# Side-chain swaps in a minibinder against an S-adenosyl-L-homocysteine hydrolase domain

A phenylalanine on a β-strand, surrounded by aliphatic side chains and bordered by arginines, marks the site on this target, a eukaryotic S-adenosyl-L-homocysteine hydrolase NAD binding domain-containing protein. An 86-residue minibinder meets it through its second and third helices. All structures and changes in binding described here are computed, not measured.

Target sequence: GKWARTKYVGVSLVGKTLAILGFGKVGSEVARRAKGLGMHVIAHDPYASADRARAIGVDLVSMEEAMTTADFISLHMPLTPSTNKMLNDEAFAKMKKGVRIINVARGGVIDEDALVRALDAGIVAQAALDVFTKEPPAADSKLVLHENVTVTPHLGASTVEAQV

Starting binder: SRRESRREIRRALRHLNREEAQALEIIMIMLILLIRDERKRRRRRRRERGGDDEEEEEEEEEEEEELISILREYLRAIYEAAEEEQ

Here is the predicted structure of the unmutated complex.
């Protein structure tokens, strides 16, 4: 019944690689839970403590290794000059085909036009977005209206309705 | 009722700090994405095949819709708990 389906969905995460970009307090709590679900967890954060990552069983890796190996990428970084549009065409081109992207942290870290291109090309299978470069995003945004994008209206800043 | 379920979930979540609540949000989002992707793939295959096994596919879709509804309610409870803490 319903509980069998819930277990099936959880098993679908087993063995998949989650890359956490930005390994601070939120990122480490994501890692603990993802490891508890049987995921392989890697993280990229040049400022993270190797001891803390080891304590949780998370491999600190380069950005390029995160891009090339992840099945899921979750963003937990602030917007800075170095993180602005960090996920751009070049980044998406390195990613594993079928990757799923989650950004509930800051708008601007993802180049939104590049993400639309990656979704259309099938490189990115799905994206879940709670934040955008401009908020609220335009009602006719190609990104917001994309069939493979989930906009999450319950996760912070005001957004276009996403519960379709 | 869904209103009662939301209150019970919110009550269970009140002991989570902000970082823990946000981490659960990420987990729930990953699950929702997988369910939605599988539903889309099944709908696509159904249209391409002309509806074979329609009854079984309808039952599966109904079960997944219910699961998605539960996960969305969980997300709403997390969001409402965060709003009350401001």
């Amino acid at each position: 019944g319903k509980w069998a389906r819930t277990k099936y969905v959880g098993v679908s995460l087993v063995g998949k690689t989650l890359a956490i970009l930005g390994f601070g307090k939120v990122g480490s709590e994501v890692a603990r839970r993802a490891k508890g679900l049987g995921m392989h967890v890697i993280a990229h954060d040049p400022y993270a403590s190797a001891d803390r990552a080891r304590a949780i069983g998370v491999d600190l890796v380069s950005m390029e290794e995160a891009m090339t190996t992840a099945d899921f990428i979750s963003l937990h970084m602030p917007l800075t000059p170095s993180t602005n549009k960090m996920l751009n065409d070049e980044a998406f081109a390195k990613m594993k085909k079928g990757v799923r992207i989650i950004n509930v942290a800051r708008g601007g870290v993802i180049d939104e036009d590049a993400l639309v291109r990656a979704l259309d090309a099938g490189i990115v299978a799905q994206a879940a977005l709670d934040v955008f470069t401009k908020e609220p995003p335009a009602a006719d945004s190609k990104l917001v209206l994309h069939e493979n994008v989930t906009v999450t209206p319950h996760l912070g800043a005001s957004t276009v309705e996403a519960q379709v | 009722s869904r209103r009662e379920s939301r209150r019970e979930i919110r009550r269970a979540l009140r002991h989570l700090n902000r970082e823990e609540a946000q981490a659960l949000e990420i987990i729930m989002i990953m699950l929702i994405l997988l369910i939605r992707d599988e539903r889309k793939r099944r709908r696509r295959r159904r249209r391409e095949r002309g509806g074979d096994d329609e009854e079984e596919e309808e039952e599966e879709e109904e079960e997944e819709e219910e699961l998605i509804s539960i996960l969305r309610e969980y997300l709403r409870a997390i969001y409402e708990a965060a709003e009350e803490e401001q």

Each candidate is built on, and compared with, the best design so far, called the incumbent. Swapped residues always belong to the binder, and the partners they contact belong to the target.

## Glu19→His + Ile27→Gln

On the second helix, Glu19 rests against target Lys25 and Val26, and Ile27 against Arg33, Ala34 and Leu37. Swapping both seems to diminish predicted affinity sharply. His19 keeps the same partners, but Gln27 retains only Leu37, and binder Glu20 and Leu24 lose target Arg33. A polar amide probably suits this largely nonpolar patch poorly, although the histidine may also contribute.

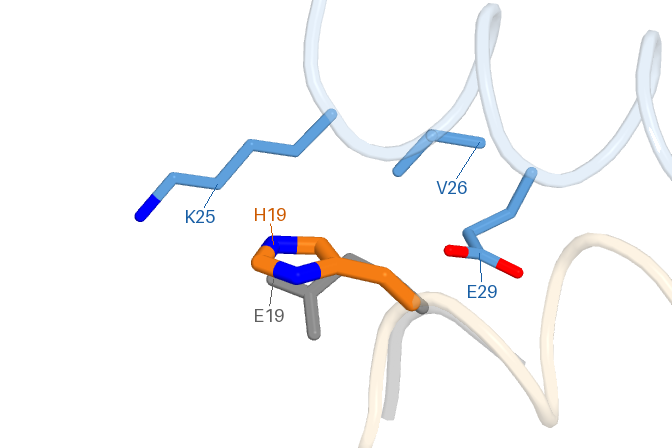
Glu19→His beside target Lys25, Val26 and Glu29, with the old side chain gray, the new one orange and target residues blue. Dashes in these pictures mark polar contacts in a single prediction; the text goes by what most predictions agree on, which may be fewer bonds.

## Met30→Tyr + Leu31→Ile + Arg36→Glu

Met30 sits among target Leu13, Leu18, Met39, Phe72 and Ile102. Leu31 touches Val9 and Leu13, and Arg36 hydrogen-bonds to Thr150. These swaps are predicted to weaken binding greatly, and no reliable binding mode emerges. One possibility is that a rigid, hydroxyl-bearing ring cannot fit a pocket that accommodates flexible methionine.

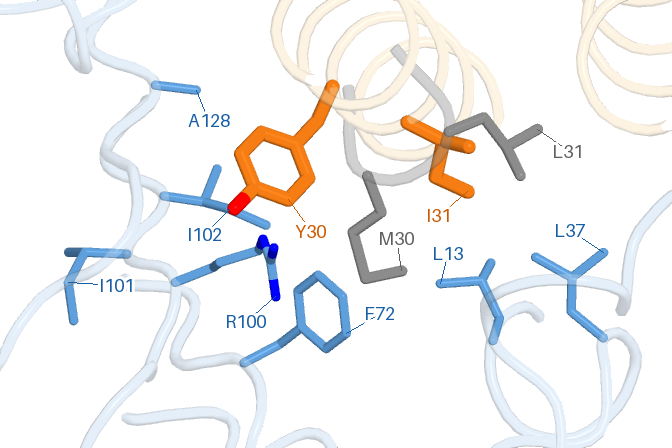
Met30→Tyr + Leu31→Ile near target Leu13, Leu37, Phe72 and Ile102.

## Ala23→Leu + Glu66→Asp + Leu75→Phe

Ala23 lies against target Glu29, Val30 and Arg33. On the third helix, Glu66 forms a salt bridge with Lys2, and Leu75 grazes Leu155. The expectation is that this candidate binds far more weakly. Its placement is uncertain, but leucine may be too large for the space that alanine occupies against the target helix.

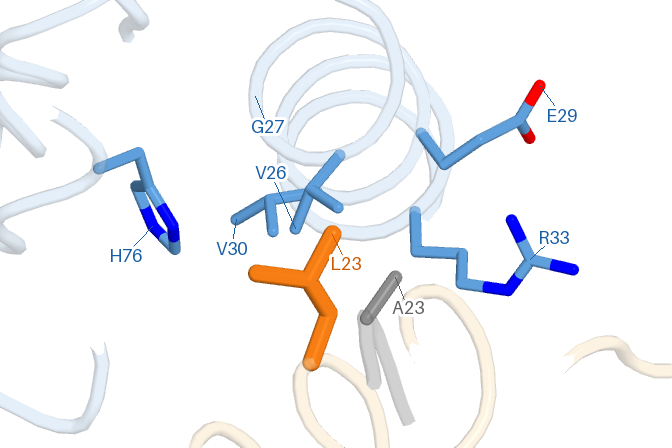
Ala23→Leu laid onto the earlier pose, near target Glu29, Val30 and Arg33.

## Ile29→Tyr + Asp37→Tyr

Ile29 contacts target Ile102, Thr152 and Leu155, while Asp37 pairs with Arg100 and touches Gln126. In the double mutant, modelled binding is diminished. Tyr29 reaches Val104 and Ala128 and hydrogen-bonds to Thr152, but leaves Ile102 and Leu155. Tyr37 keeps only Gln126. The new contacts apparently fail to repay the lost salt bridge and aliphatic packing.

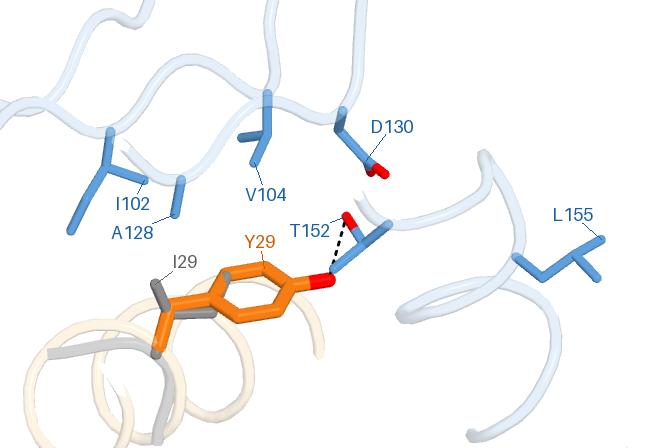
Ile29→Tyr among target Ile102, Val104, Ala128 and Thr152.

## Glu19→Ala + Ala23→Ile

These positions lie a turn apart, Glu19 against target Lys25 and Val26, and Ala23 against Glu29, Val30 and Arg33. The variant's predicted affinity falls far below the incumbent's. No dependable pose is found. Crowding at position 23 is again plausible, here from a β-branched side chain, though trimming Glu19 may matter too.

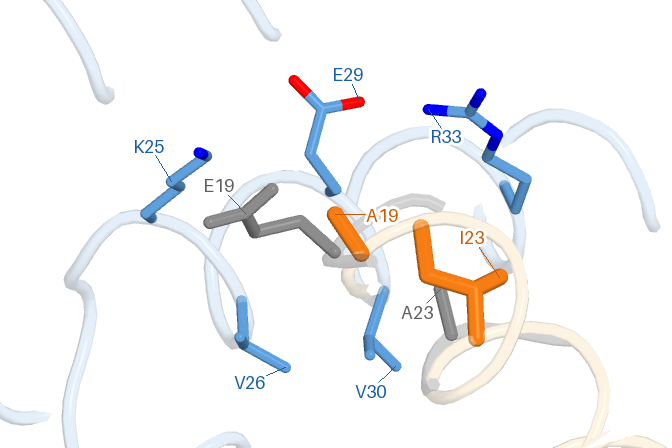
Glu19→Ala + Ala23→Ile beside target Lys25, Val26, Val30 and Arg33.

## Glu19→Lys + Met30→Phe

Glu19 neighbours target Lys25, and Met30 occupies the pocket beside Phe72. This change greatly decreases the binder's computed affinity and leaves its position unresolved. Lysine could repel target Lys25. Phenylalanine lacks tyrosine's hydroxyl, so any problem shared by the two rings at position 30 is more likely shape than polarity.

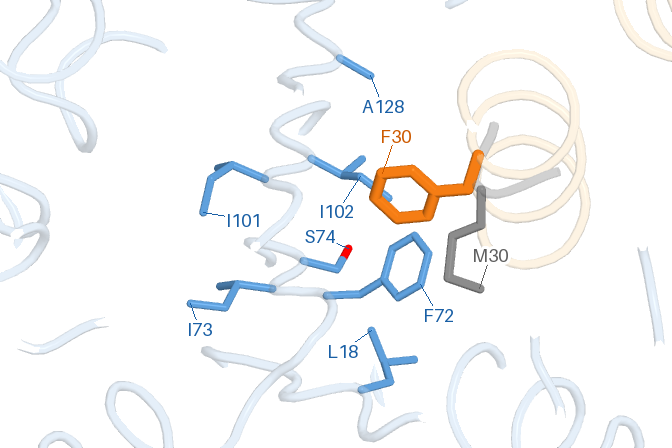
Met30→Phe laid onto the earlier pose, near target Leu18, Phe72 and Ile102.

## Arg36→Leu + Glu38→Arg

Arg36 hydrogen-bonds to target Thr150, whereas Glu38 has no stable partner. Together the swaps seem to enhance predicted affinity, and this candidate becomes the incumbent. Leu36 only brushes Gln126 and Thr150, while Arg38 lies against Tyr8. Arginine's long chain and flat, charged tip suit aromatic rings, which may explain the gain, but neither swap is tested alone.

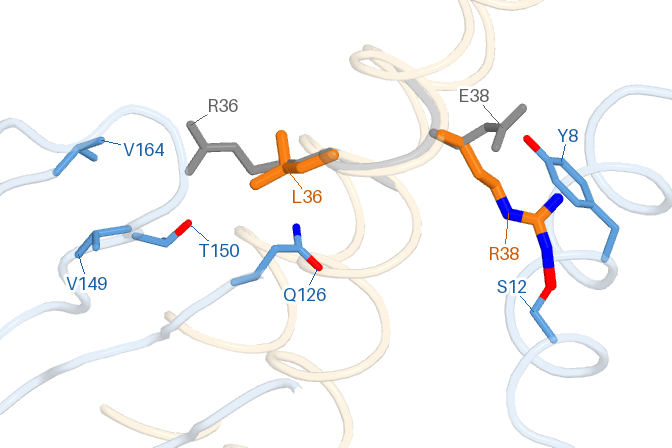
Arg36→Leu + Glu38→Arg near target Tyr8, Gln126 and Thr150.

## Glu19→Pro + Leu34→Met + Leu36→Lys

Glu19 touches target Lys25 and Val26, Leu34 contacts Ser12, Leu13, Phe72 and Arg100, and Leu36 skims Gln126 and Thr150. The combination is predicted to leave binding essentially unchanged and is not kept. Pro19 retains both partners, Met34 loses Ser12, and Lys36 restores a hydrogen bond to Thr150. Unless the effects cancel, neither that bond nor the acid at position 19 appears critical.

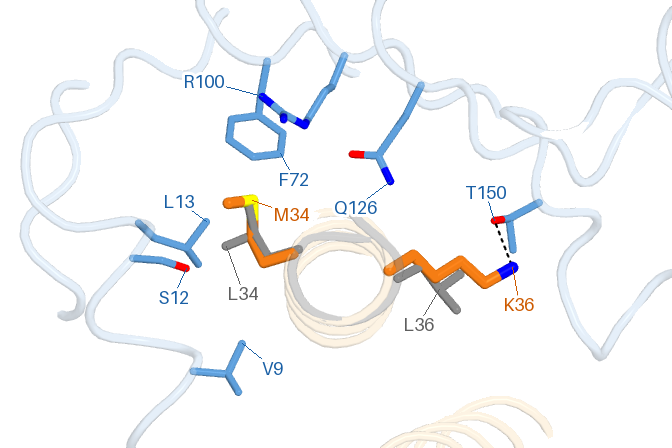
Leu34→Met + Leu36→Lys near target Leu13, Phe72, Arg100 and Thr150.

## Arg38→Trp + Glu64→Leu

Arg38 lies against target Tyr8, which Glu64 on the third helix just reaches. The prediction is a large loss of binding, with no trustworthy pose. Two charged residues give way to hydrophobic ones, perhaps ill suited to the edge of the interface, but no contacts are available to confirm this.

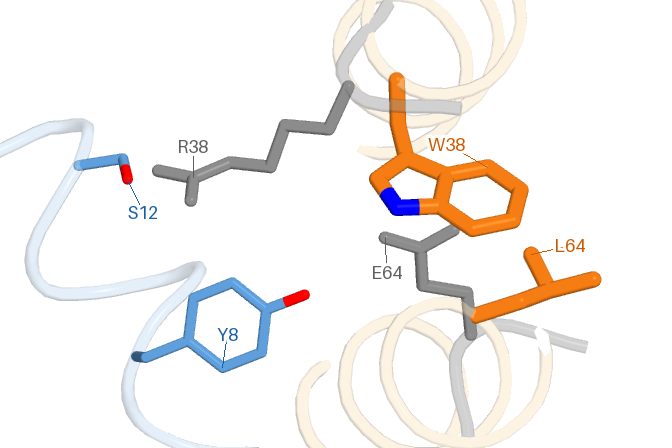
Arg38→Trp + Glu64→Leu laid onto the earlier pose, near target Tyr8 and Ser12.

## Arg6→Gln + Met28→Ile + Leu34→Met

Neither Arg6, on the first helix, nor Met28 has a lasting target contact. Leu34 touches Ser12, Leu13, Phe72 and Arg100. This mutant shows enhanced binding in the model and becomes the incumbent. Gln6 stays clear of the target, Ile28 grazes Trp3, and Met34 keeps all of leucine's partners. Binder Met30 gains contact with target Leu13 as Leu31 loses it. Subtle repacking is plausible, but Met34 also appeared in a neutral candidate and cannot take sole credit.

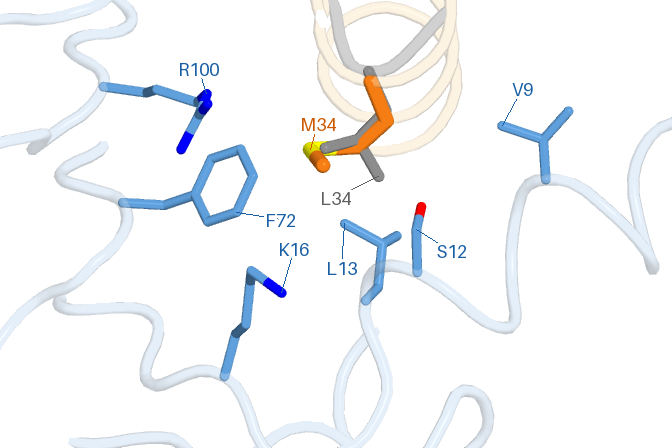
Leu34→Met among target Ser12, Leu13, Phe72 and Arg100.

## Glu19→Asp + Ala23→Met

Glu19 still meets target Lys25 and Val26, and Ala23 faces Glu29, Val30 and Arg33. The variant's computed affinity drops steeply relative to the incumbent, and its pose is undetermined. Leucine, isoleucine and flexible methionine at position 23 have now all accompanied large losses. Lack of room is the simplest inference, although each came with other swaps.

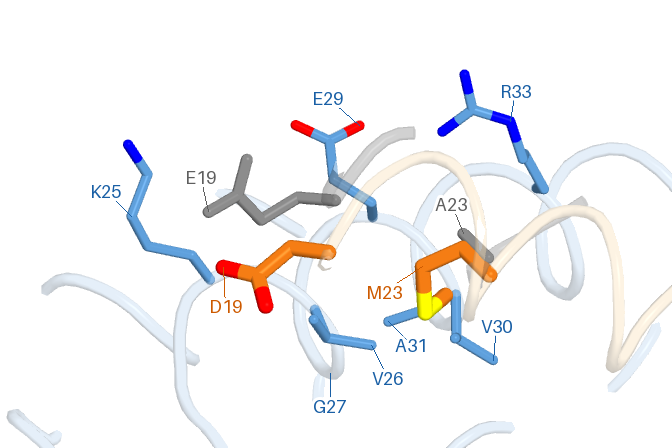
Glu19→Asp + Ala23→Met laid onto the earlier pose, near target Lys25, Glu29, Val30 and Arg33.

## Glu20→Gln + Leu24→Ile + Leu33→Phe

Glu20 touches target Arg33 and lies near the like-charged Glu29, while Leu24 has no steady partner. Leu33 contacts Ile102, Gln126 and Ala128, with a backbone hydrogen bond to Gln126. These swaps markedly decrease predicted affinity. Yet Gln20 removes the repulsion, Ile24 reaches Arg33, and Phe33 adds Arg100 and Ala127. The contacts do not explain the loss.

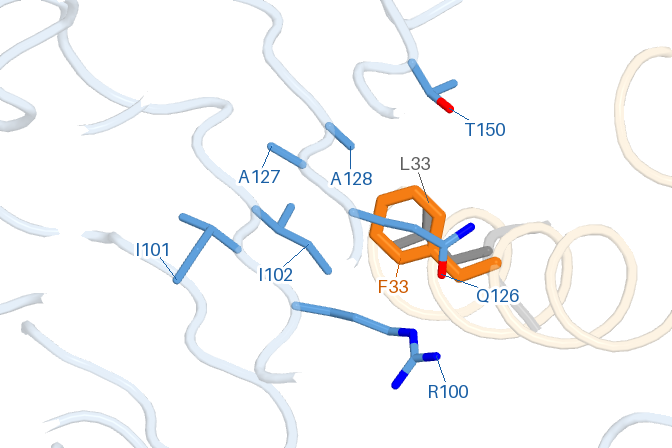
Leu33→Phe near target Arg100, Ile102, Gln126 and Ala128.

## Glu20→Gln + Leu33→Phe + Glu60→Leu

Glu20 borders target Glu29 and Arg33, Leu33 lies on Ile102, Gln126 and Ala128, and Glu60 has no consistent contact. The set seems to diminish modelled affinity. Gln20 keeps Arg33, Leu60 brushes Arg5, and Phe33 spreads to Phe72, Arg100 and Ala127. However, binder Ile29 trades target Thr152 for Ala128, Met30 loses Ile102, and Glu66 loses its salt bridge to Arg5. The ring may displace its neighbours.

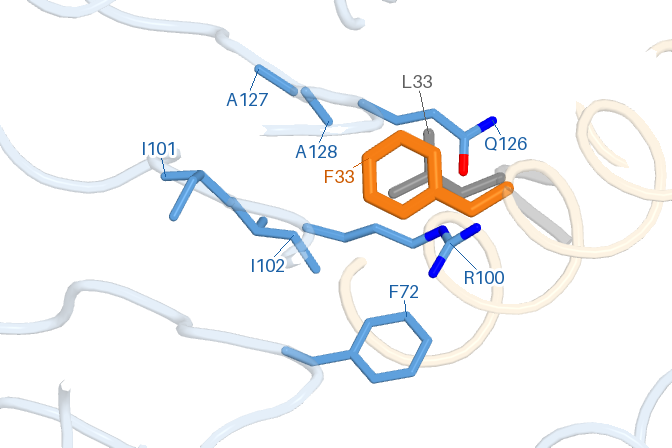
Leu33→Phe beside target Phe72, Arg100, Ile102 and Ala127.

## Tyr74→Trp + Tyr79→His

On the third helix, Tyr74 rests on target Trp3 and hydrogen-bonds to it. Tyr79 hydrogen-bonds to Thr152 and lies along Thr152, Pro153 and His154. Binding is predicted to stay about the same, and the incumbent stands. Trp74 has no stable contact and His79 keeps only His154, while binder Glu63 replaces Glu66 as the partner of target Arg5. The tyrosines' hydrogen bonds therefore appear dispensable.

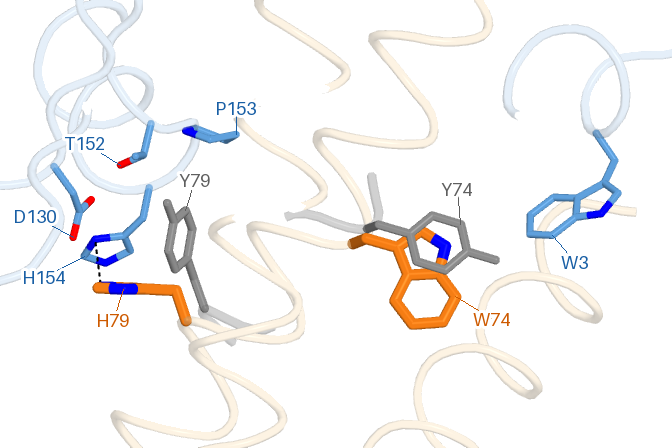
Tyr74→Trp + Tyr79→His near target Trp3, Thr152, Pro153 and His154.

## Glu19→Pro + Leu33→Phe + Glu64→Leu

Glu19 touches target Lys25 and Val26, Leu33 contacts Ile102, Gln126 and Ala128, and Glu64 now lacks a steady partner. This candidate is expected to bind more weakly. Pro19 preserves its contacts, Leu64 makes none, and Phe33 again adds Phe72, Arg100 and Ala127. The third helix loses the Glu66 salt bridge to target Arg5 and the Ile70 contact with Lys2. Every candidate carrying Phe33 fares worse, suggesting excess bulk.

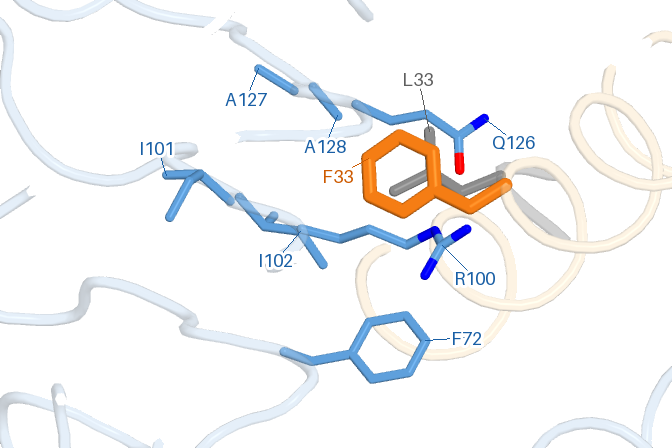
Leu33→Phe among target Phe72, Ile102, Gln126 and Ala128.

## Leu31→Glu + Leu33→Arg + Leu71→Met

Leu31 touches target Val9, Leu33 covers Ile102, Gln126 and Ala128, and Leu71 meets Trp3. The mutant's predicted binding is greatly diminished, and it adopts a different pose. Glu31 moves to Ser12 and Leu13, Met71 moves to Leu13, and Arg33 of the binder only skims Gln126, Glu147 and Thr150. The cost of burying charges on this hydrophobic face probably drives the shift.

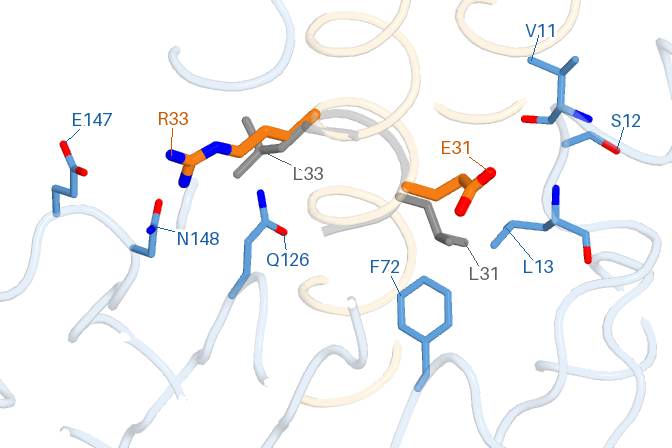
Leu31→Glu + Leu33→Arg, with the old binder laid onto the new pose, near target Ser12, Leu13, Gln126 and Glu147.

## Glu20→Leu + Tyr79→His + Glu80→Arg

Glu20 touches target Arg33 near Glu29, Tyr79 engages Thr152, Pro153 and His154, and Glu80 has no regular partner. Computed affinity decreases relative to the incumbent. Leu20 hardly reaches Arg33, Arg80 finds no partner, and His79 keeps Pro153 and His154, hydrogen-bonding to the Pro153 backbone. Binder Leu67 and Tyr74 lose packing against target Arg5 and Trp3, respectively. Since His79 was tolerated earlier, the other swaps or their combination with it may be responsible.

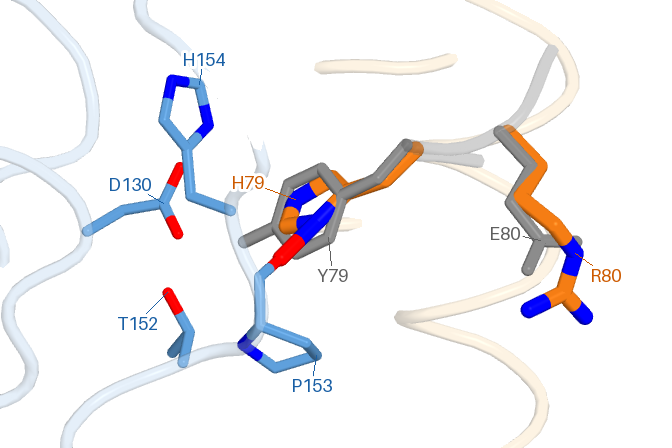
Tyr79→His + Glu80→Arg near target Asp130, Thr152, Pro153 and His154.

## The resulting design

The best design carries Arg6→Gln + Met28→Ile + Leu34→Met + Arg36→Leu + Glu38→Arg. It is predicted to bind far better than the starting binder, with a confidently modelled interface.

Final binder: SRRESQREIRRALRHLNREEAQALEIIIIMLILMILDRRKRRRRRRRERGGDDEEEEEEEEEEEEELISILREYLRAIYEAAEEEQ

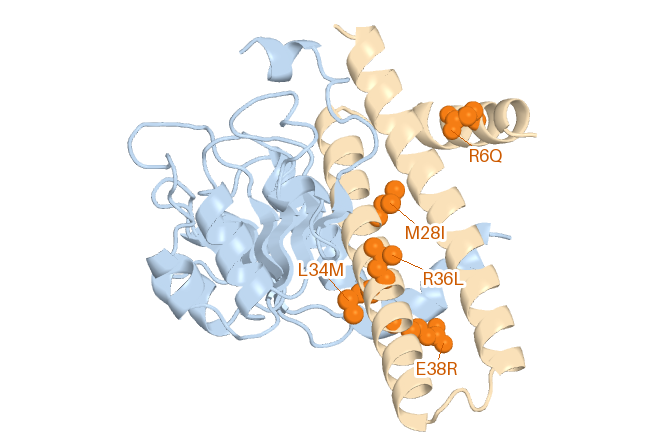
The final complex, with the target pale blue, the binder pale orange and side chains that differ from the start shown as orange spheres.

## What the target wants

The predictions favor an aliphatic face on the binder's second helix. Ile26, Ile29 and Leu33 cover the surface around target Ile102, Ile27 meets Ala34 and Leu37, and Leu31 and Ile35 rest on Val9. Met30 fills the pocket beside target Phe72, with methionine or leucine alongside at position 34. Position 23 appears to need a side chain as small as alanine.

At the margins, the favored designs keep Asp37 paired with target Arg100 and retain Glu20, despite the nearby target Glu29. Leu36 and Arg38 are favored as a pair, although the contact with target Tyr8 is not steady in the final model. The third helix adds contacts with target Arg5, Trp3 and His154, and its tyrosines seem more replaceable.

Because swaps came in groups, the cautions are inferences. The predictions disfavor bulk at position 23, aromatic rings at 29, 30, 33 and 38, and polar or charged groups at 27, 31 and 33. Close fit appears to matter more than additional contacts.